# Editing a minibinder against a DUF2325 protein

The target is a DUF2325 domain-containing protein from Bacillales, possibly one domain of it.

Target sequence: MKTVAIIGGSQTETFKKMGEKRGLIIEHHNGKTGGGSVEHYFQRIINKADVIIILKGAISHSSMWAVRELAEKKGKKIDYHDGFGASGALEKALQLSLPMPRKVSMTKAVE

Starting 65-residue minibinder: MSRKANAYEDALLEFLDGFAKFLDKTGLPNDEKSDTFSKVEKILVKEARKEMEKIDAEDAANGIQ

The predicted pose of the binder on its target:
């Protein structure tokens, strides 16, 4: 089972439930650091994650740089989603979570 | 979870995803989009949990008839 860290935004329950329906464990952080060390806030969620998605429109530049730097240091796959929508971010997470995309000659709707 | 409860949850998640995309189009600052989404999500998820629990309880009662 893959764990996906979503950093940014406020859609905690939406991410968790949509991810569960797709077989993913979602760890969501809104990207705010609340007065502690930036590394301290992100280290645990990044350590847990197999894949990291940043919501570019919903996170500060400083938080984004910190997450990116930690992800690279720890060898975690990272990608970015422009916007607040949950489905787009989860689609990128699924792409990064698969060892190889299943090649099928047809398109299927997400269930 | 029953068929009805699952359908309710799927519809709710589709609405919340669409609402997040709507907030993108408003041009609101990030903090305002976040605050607005949080208020709506909190209310709808709370009410949906109550309704899904009610649906599951009704299905269990009907199955015992």
């Amino acid at each position: 089972m893959k764990t996906v860290a979503i950093i940014g935004g406020s859609q905690t329950e939406t991410f968790k439930k949509m991810g569960e329906k797709r077989g993913l464990i979602i760890e969501h952080h809104n990207g705010k650091t609340g007065g502690g060390s930036v590394e301290h806030y992100f280290q645990r969620i990044i350590n847990k994650a197999d894949v990291i998605i940043i919501l570019k429109g919903a996170i500060s530049h400083s938080s984004m740089w910190a997450v990116r730097e930690l992800a690279e240091k720890k060898g975690k796959k990272i990608d970015y989603h422009d916007g607040f929508g949950a489905s787009g971010a989860l689609e990128k997470a699924l792409q990064l979570s698969l060892p190889m995309p299943r090649k099928v000659s047809m398109t299927k709707a997400v269930e | 979870m029953s068929r009805k409860a699952n359908a309710y949850e799927d519809a709710l998640l589709e609405f919340l995803d669409g609402f997040a995309k709507f907030l993108d189009k408003t041009g609101l600052p990030n903090d305002e989009k976040s605050d607005t989404f949080s208020k709506v999500e909190k209310i709808l998820v709370k009410e949906a949990r109550k309704e899904m629990e009610k649906i599951d309880a009704e299905d269990a009662a009907n199955g015992i008839q």

The target site includes the Gly9–Gln11 loop and the following helix through Lys21, loop residues Lys32, Gly57 and Ala58, and the Gly83–Gly85 loop leading into helical Ala86 and Ser87.

All structures and binding outcomes here are computed, and none is measured. Each step edits the parent sequence, meaning the best binder so far.

## Step 1: Glu9→Gln

Q: Binder Glu9 lies in helix 1, and the starting design has no reliable docked position. Which way does Glu9→Gln shift predicted affinity?

A: Downward; affinity likely drops, so Glu9 stays. The edit removes a negative charge, but with neither design reliably placed, contacts cannot explain the result.

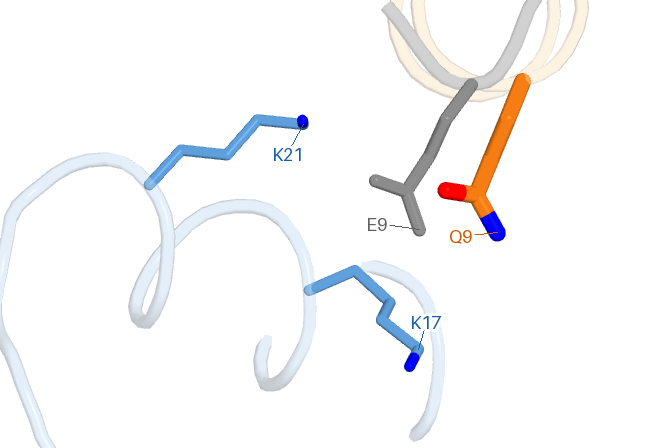
Glu9→Gln, with the old side chain gray, the new one orange, and target Lys17 and Lys21 blue. Throughout, dashed lines are the polar contacts of just the one model drawn; the text follows the consensus of the predictions, so the two can differ.

## Step 2: Ala20→Gly

Q: Binder Ala20 is also in helix 1, its contacts uncertain. Is the Ala20→Gly variant predicted to bind more strongly?

A: Yes, it appears to bind far more strongly, and becomes the parent sequence. The binder now docks convincingly, with Gly20 grazing target Phe84 and Gly85. Removing the methyl group may let the helix settle against that loop.

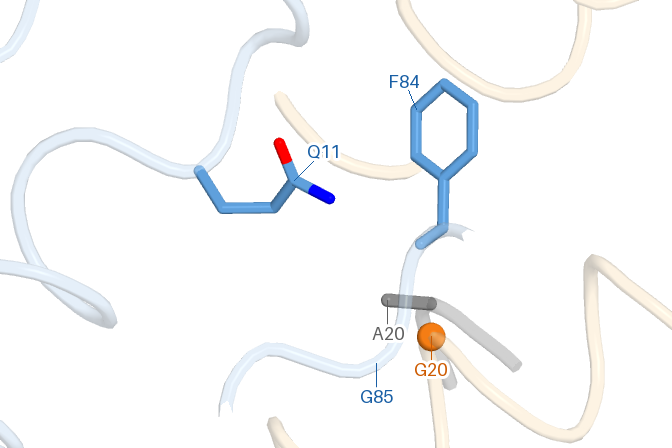
Ala20→Gly with target Gln11, Phe84 and Gly85.

## Step 3: Ser38→Ala and Val45→Phe

Q: In binder helix 2, Ser38 grazes target Ser10 and Val45 rests against target Glu13. Would Ser38→Ala with Val45→Phe make the binder better?

A: Probably, yes, and both carry forward. Ala38 still grazes Ser10, while Phe45 spans target Glu13, Thr14 and Lys17. Binder Glu9 loses its salt bridge to Lys17. The ring's broader coverage may explain the gain, though neither edit is tested alone.

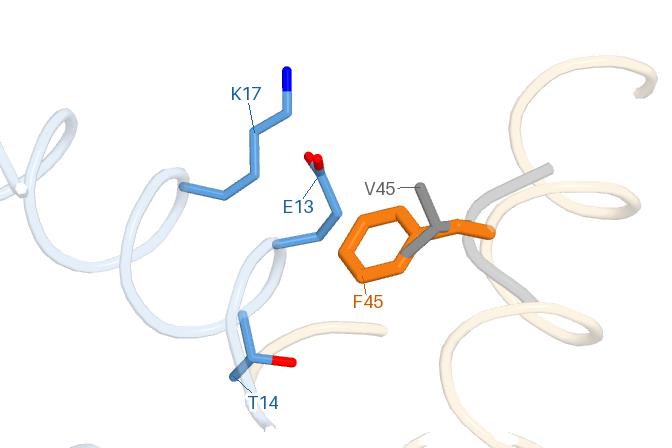
Val45→Phe with target Glu13, Thr14 and Lys17.

## Step 4: Phe37→Thr

Q: Binder Phe37, in helix 2, lies against target Gln11 and Thr14. How does binding shift, if at all, with Phe37→Thr?

A: Predicted binding shifts sharply downward. Threonine keeps Gln11 and hydrogen-bonds to target Ser10, but loses Thr14. Elsewhere, binder Glu9 trades target Lys21 for a salt bridge to target Lys17, and binder Leu16's backbone bonds to Gln11. These polar gains apparently cannot replace the ring, which stays.

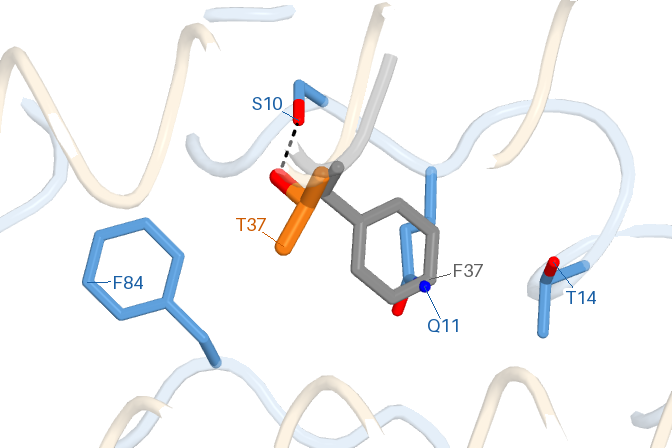
Phe37→Thr with target Ser10, Gln11, Thr14 and Phe84.

## Step 5: Phe37→Val

Q: Phe37→Val puts a small nonpolar group where the binder's ring meets target Gln11 and Thr14. In which direction does affinity move?

A: Downward; affinity likely drops steeply, and Phe37 remains. Valine touches Gln11 but misses Thr14, suggesting that hydrophobicity without reach is insufficient.

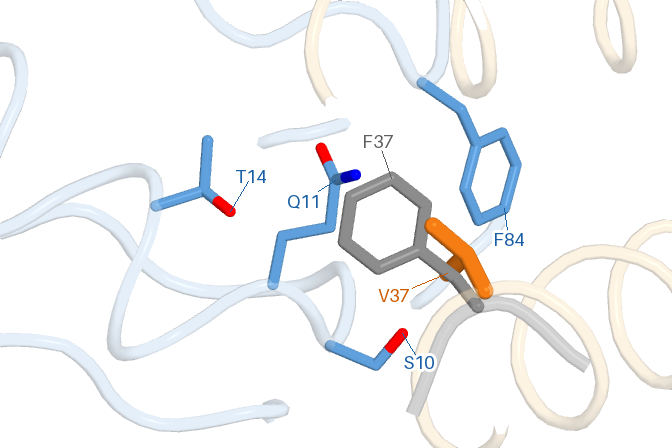
Phe37→Val with target Ser10, Gln11, Thr14 and Phe84.

## Step 6: Leu16→Gln and Glu41→Arg

Q: Binder Leu16, in helix 1, brushes target Thr14. Binder Glu41, in helix 2, contacts target Gln11 and Glu13 and hydrogen-bonds to Thr14's side chain and the Glu13 and Thr14 backbone. Is Leu16→Gln with Glu41→Arg predicted to strengthen binding?

A: No, binding appears far weaker, with no dependable docking, and both edits are dropped. Glutamate suits the exposed backbone NH groups at the start of a target helix, and arginine probably cannot take that role. Gln16 may also contribute.

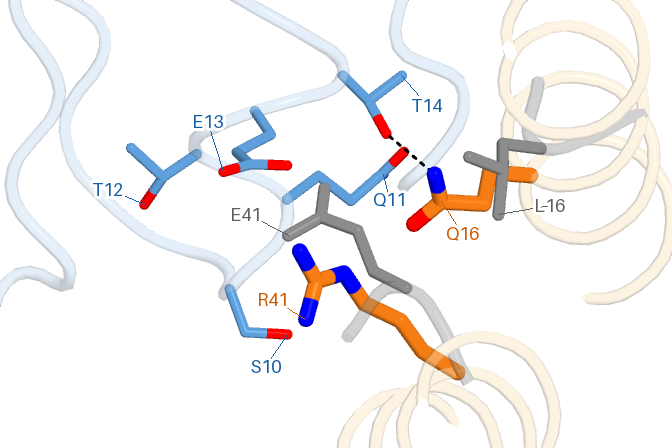
Leu16→Gln and Glu41→Arg with target Ser10 through Thr14.

## Step 7: Asp17→Leu

Q: Binder Asp17, in helix 1, touches target Met18 and Ser87, hydrogen-bonding to Ser87's side chain and the backbone of target Ala86 and Ser87. Would Asp17→Leu make the binder better?

A: Probably not; it looks much worse and no longer docks reliably. Aspartate, which stays, seems to cap another target helix, and leucine's side chain cannot accept hydrogen bonds.

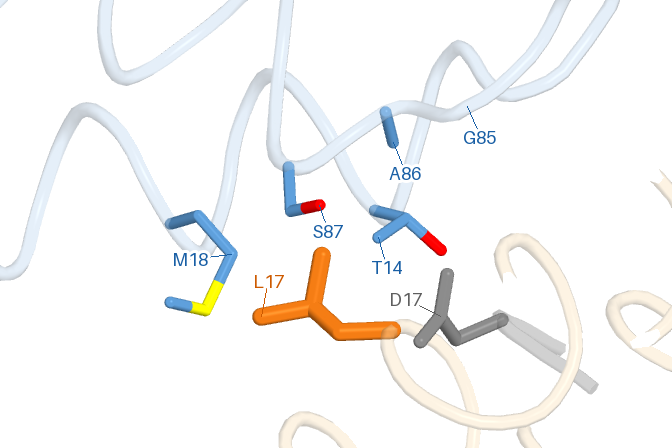
Asp17→Leu with target Met18, Ala86 and Ser87.

## Step 8: Asn6→Val and Leu13→Asp

Q: In binder helix 1, Asn6 hydrogen-bonds to target Lys21, and Leu13 nestles among target Thr14, Lys17, Met18 and Lys21. How does binding shift with Asn6→Val and Leu13→Asp?

A: It shifts far downward in the prediction, leaving the binder's placement uncertain, and neither edit is kept. Burying a charge in leucine's place is plausibly costly, but valine also forfeits a hydrogen bond, and the effects cannot be separated.

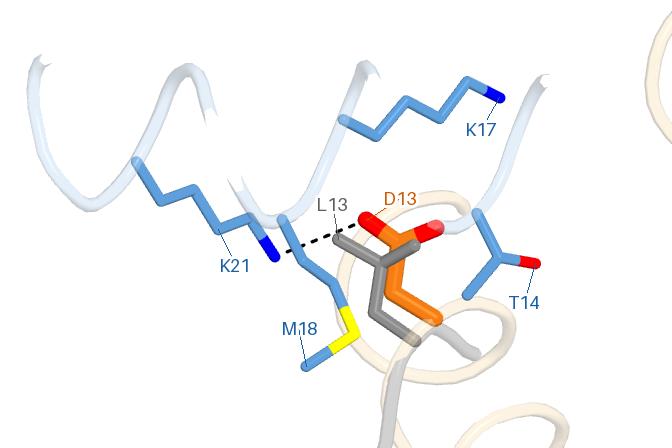
Leu13→Asp with target Thr14, Lys17, Met18 and Lys21.

## Step 9: Asp24→Trp and Glu41→His

Q: Binder Asp24, in helix 1, meets target Gly83 and Phe84 and hydrogen-bonds to the latter's backbone. Binder Glu41 bonds to target Glu13 and Thr14. Which way do Asp24→Trp and Glu41→His shift affinity?

A: Downward; affinity likely falls a long way, and the parent sequence stands. No trustworthy complex emerges. Both edits replace a backbone-binding carboxylate with a ring, so either could be responsible.

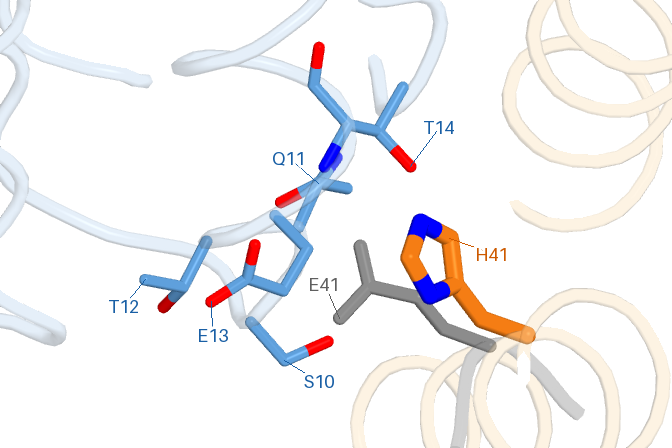
Glu41→His laid onto the parent's pose, with target Ser10 through Thr14.

## Step 10: Asp10→Leu and Phe37→Met

Q: Binder Asp10, in helix 1, forms a salt bridge with target Lys21, while binder Phe37 covers target Gln11 and Thr14. Is the variant with Asp10→Leu and Phe37→Met predicted to bind more strongly?

A: No, it appears to bind more weakly and is set aside. Leu10 touches Lys21 without the charge pairing, and Met37 keeps only Gln11. Either loss may matter.

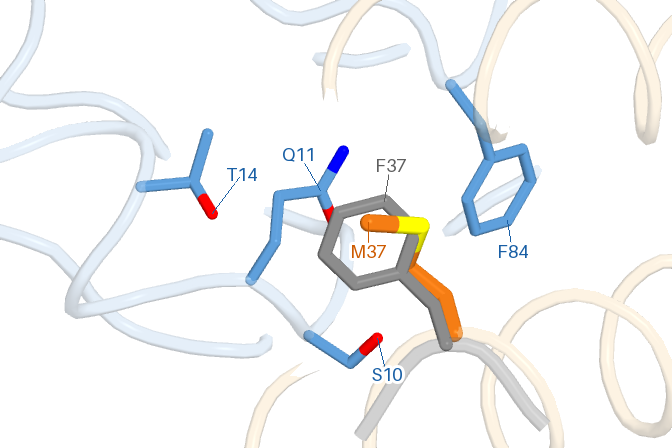
Phe37→Met with target Ser10, Gln11, Thr14 and Phe84.

## Step 11: Phe37→Leu

Q: Would Phe37→Leu, replacing the ring beside target Gln11 and Thr14 with an aliphatic group, make the binder better?

A: Probably not; it looks worse, so Phe37 stays. Leucine contacts target Gln11 and Phe84, while binder Ser34 loses Phe84. Like threonine, valine and methionine, it misses Thr14. Threonine and valine may suffer more because they are shorter and their β-branching suits helices poorly.

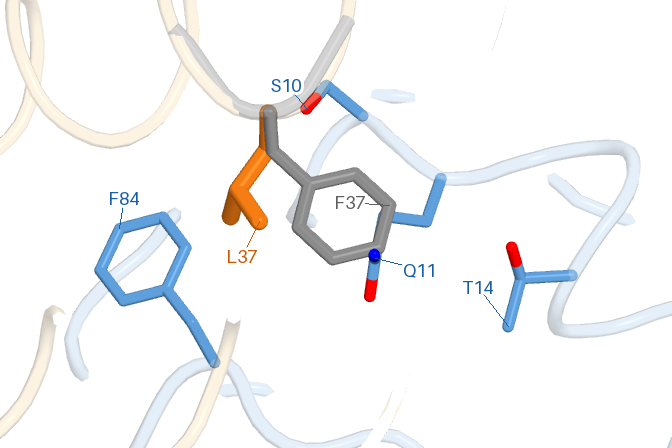
Phe37→Leu with target Ser10, Gln11, Thr14 and Phe84.

## Step 12: Lys21→Glu

Q: The binder's own Lys21, in helix 1, hydrogen-bonds to target Ser87. How does binding shift, if at all, with Lys21→Glu?

A: Modelled binding shifts downward, and lysine is retained. Glutamate only skims target Gly85 and Ser87. The lost bond, or added negative charge near binder Asp17 and Asp24, may be the cause.

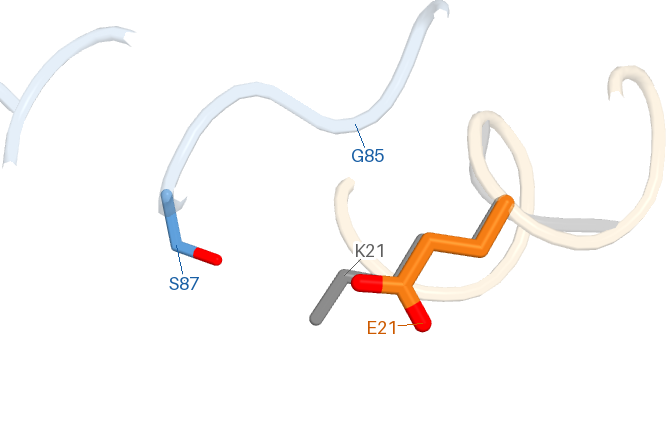
Lys21→Glu with target Gly85 and Ser87.

## Step 13: Glu41→Asn

Q: Binder Glu41 reaches the backbone of target Glu13 and Thr14. In which direction does Glu41→Asn shift affinity?

A: Downward; affinity likely plunges, and docking becomes uncertain. Asparagine can hydrogen-bond but is shorter and neutral, which suggests that length, charge or both matter. Glu41 stays.

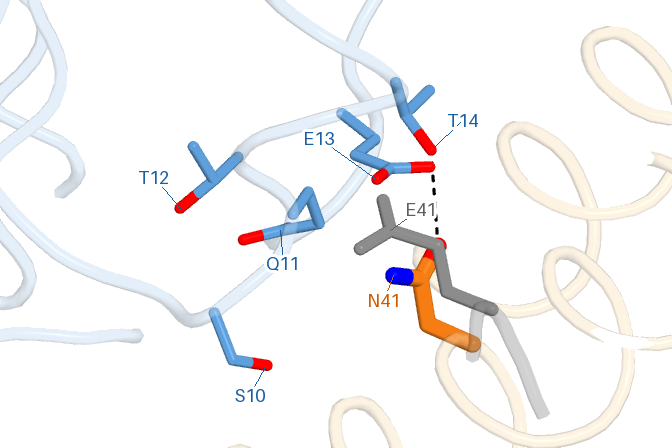
Glu41→Asn with target Ser10 through Thr14.

## Step 14: Asp17→His

Q: Binder Asp17 hydrogen-bonds to target Ala86 and Ser87. Is the Asp17→His variant predicted to bind more strongly?

A: No, it appears to bind far more weakly, without a settled position, so Asp17 remains. Polar histidine fares like leucine, suggesting that this spot needs a compact carboxylate.

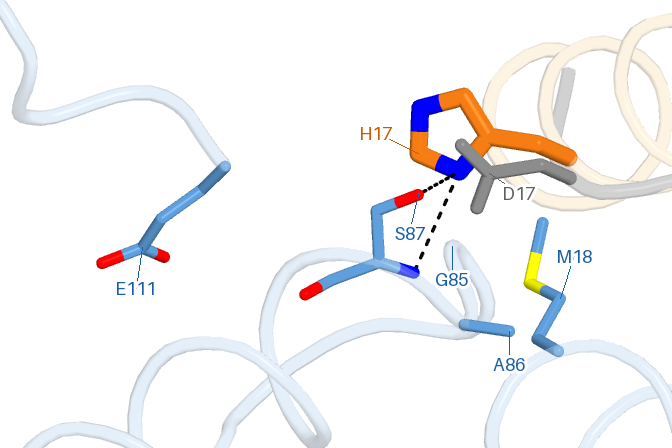
Asp17→His with target Met18, Gly85, Ala86 and Ser87.

## Step 15: Asp24→Glu

Q: Binder Asp24 sits against target Gly83 and Phe84, bonding to Phe84's backbone. Would Asp24→Glu make the binder better?

A: Probably not; it looks far worse and is dropped. Glutamate bonds to the backbone of target Phe84 and Gly85 but no longer packs against Phe84. Its extra methylene may spoil the fit, though the contacts hardly explain so large a decline.

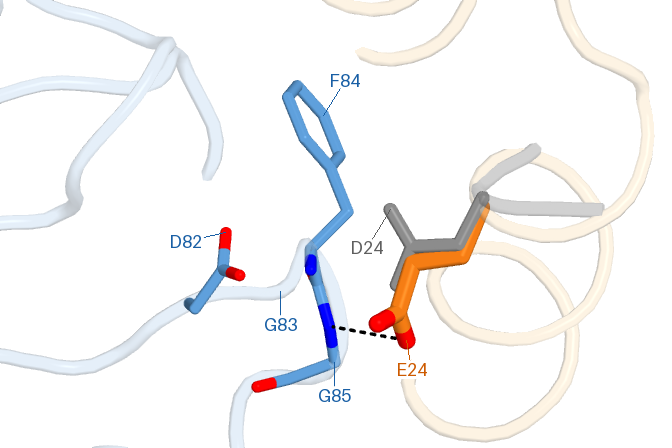
Asp24→Glu with target Asp82 through Gly85.

## Step 16: Ala38→Ile

Q: Binder Ala38 lightly touches target Ser10. How does binding shift with Ala38→Ile?

A: Computed binding shifts steeply downward, so Ala38 stays. Isoleucine makes fuller contact with Ser10, but its branched bulk may crowd the approach of helix 2.

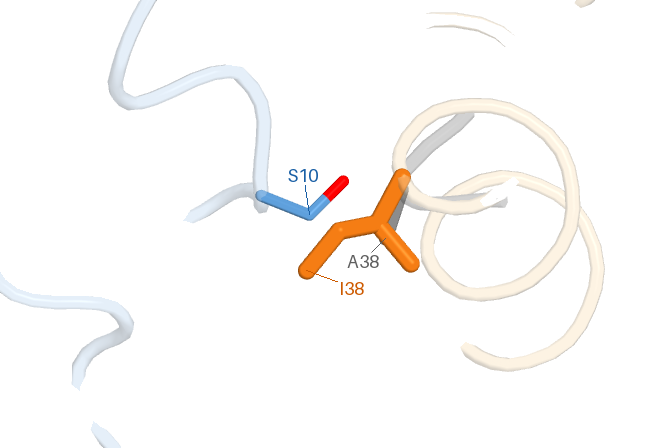
Ala38→Ile with target Ser10.

## Step 17: Glu41→Phe

Q: Binder Glu41 both packs and hydrogen-bonds along target Gln11, Glu13 and Thr14. Which way does Glu41→Phe shift affinity?

A: Downward; affinity likely drops greatly, and Glu41 remains. As with the arginine, histidine and asparagine variants, reliable docking disappears, consistent with a need for the carboxylate.

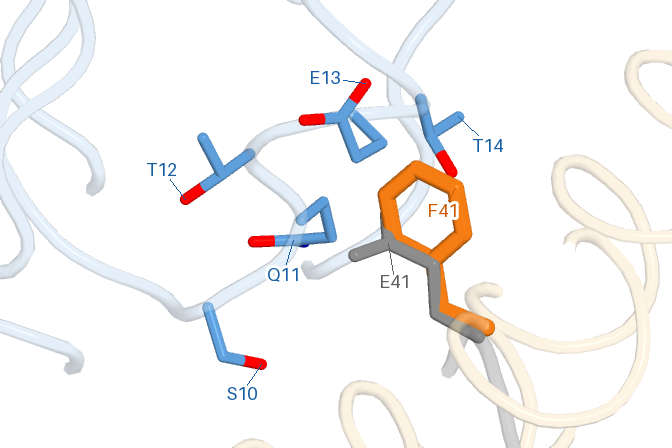
Glu41→Phe laid onto the parent's pose, with target Ser10 through Thr14.

## Step 18: Pro29→Ser

Q: Binder Pro29, in the loop between the helices, has no consistent target contact. Is the Pro29→Ser variant predicted to bind more strongly?

A: Yes, it appears to, and it becomes the parent sequence. Ser29 makes no lasting contact either, but binder Asn30 now meets target Ala58. Removing proline's backbone constraint may let its neighbour adjust.

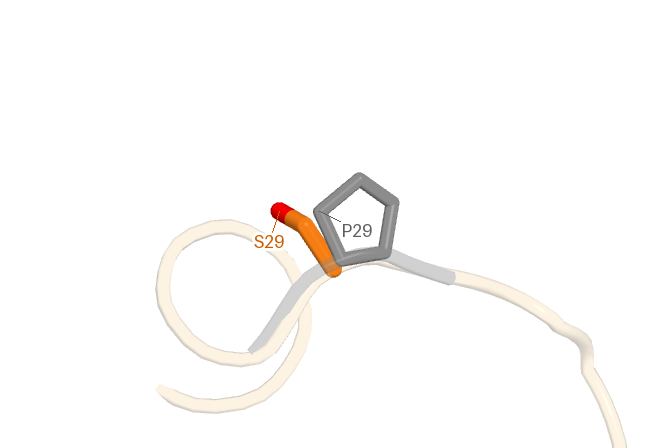
Pro29→Ser, with no target residue close enough to draw.

## Step 19: Lys4→Arg

Q: Binder Lys4, early in helix 1, has no persistent partner on the target. Would Lys4→Arg make the binder better?

A: Probably, yes, and the edit is kept. Arg4 also lacks a partner, while binder Asn30 loses target Ala58 and binder Arg49 loses a salt bridge to target Glu13. The contacts do not explain this gain.

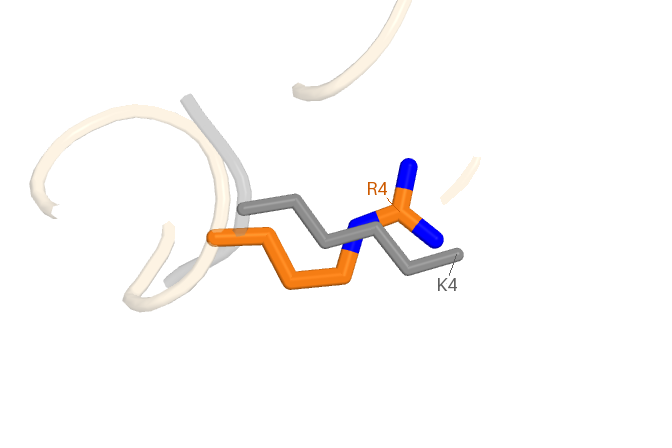
Lys4→Arg, with no target residue close enough to draw.

## The resulting design

The best design carries Lys4→Arg, Ala20→Gly, Pro29→Ser, Ser38→Ala and Val45→Phe. It has a confidently modelled interface and is predicted to bind far better than the start.

Final sequence: MSRRANAYEDALLEFLDGFGKFLDKTGLSNDEKSDTFAKVEKILFKEARKEMEKIDAEDAANGIQ

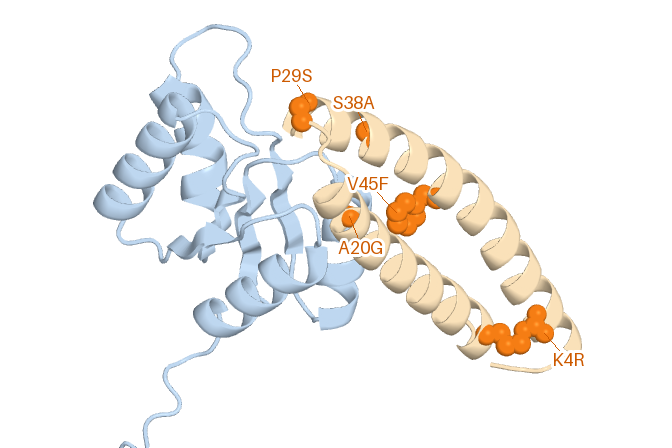
The final complex, with the target pale blue, the binder pale orange and side chains that differ from the start as orange spheres.

## What this target wants

The predictions favor binder carboxylates that meet the target's backbone: Asp17 at target Ala86 and Ser87, Asp24 at target Phe84, and Glu41 at target Glu13 and Thr14. They also favor broad nonpolar side chains around target Thr14, supplied by binder Leu13, Phe37 and Phe45, although only Phe37 is tested alone. Binder Asn6, Glu9 and Asp10 offer polar and acidic partners to target Lys21.

Small residues appear to suit the close approaches, with glycine at binder position 20 and alanine at 38. The models also prefer lysine over glutamate at binder position 21, serine at 29 and arginine at 4. They disfavor removing the backbone-binding acids, lengthening Asp24, replacing the Phe37 ring with a smaller group, or adding bulk at 38, even when the edit creates new contacts.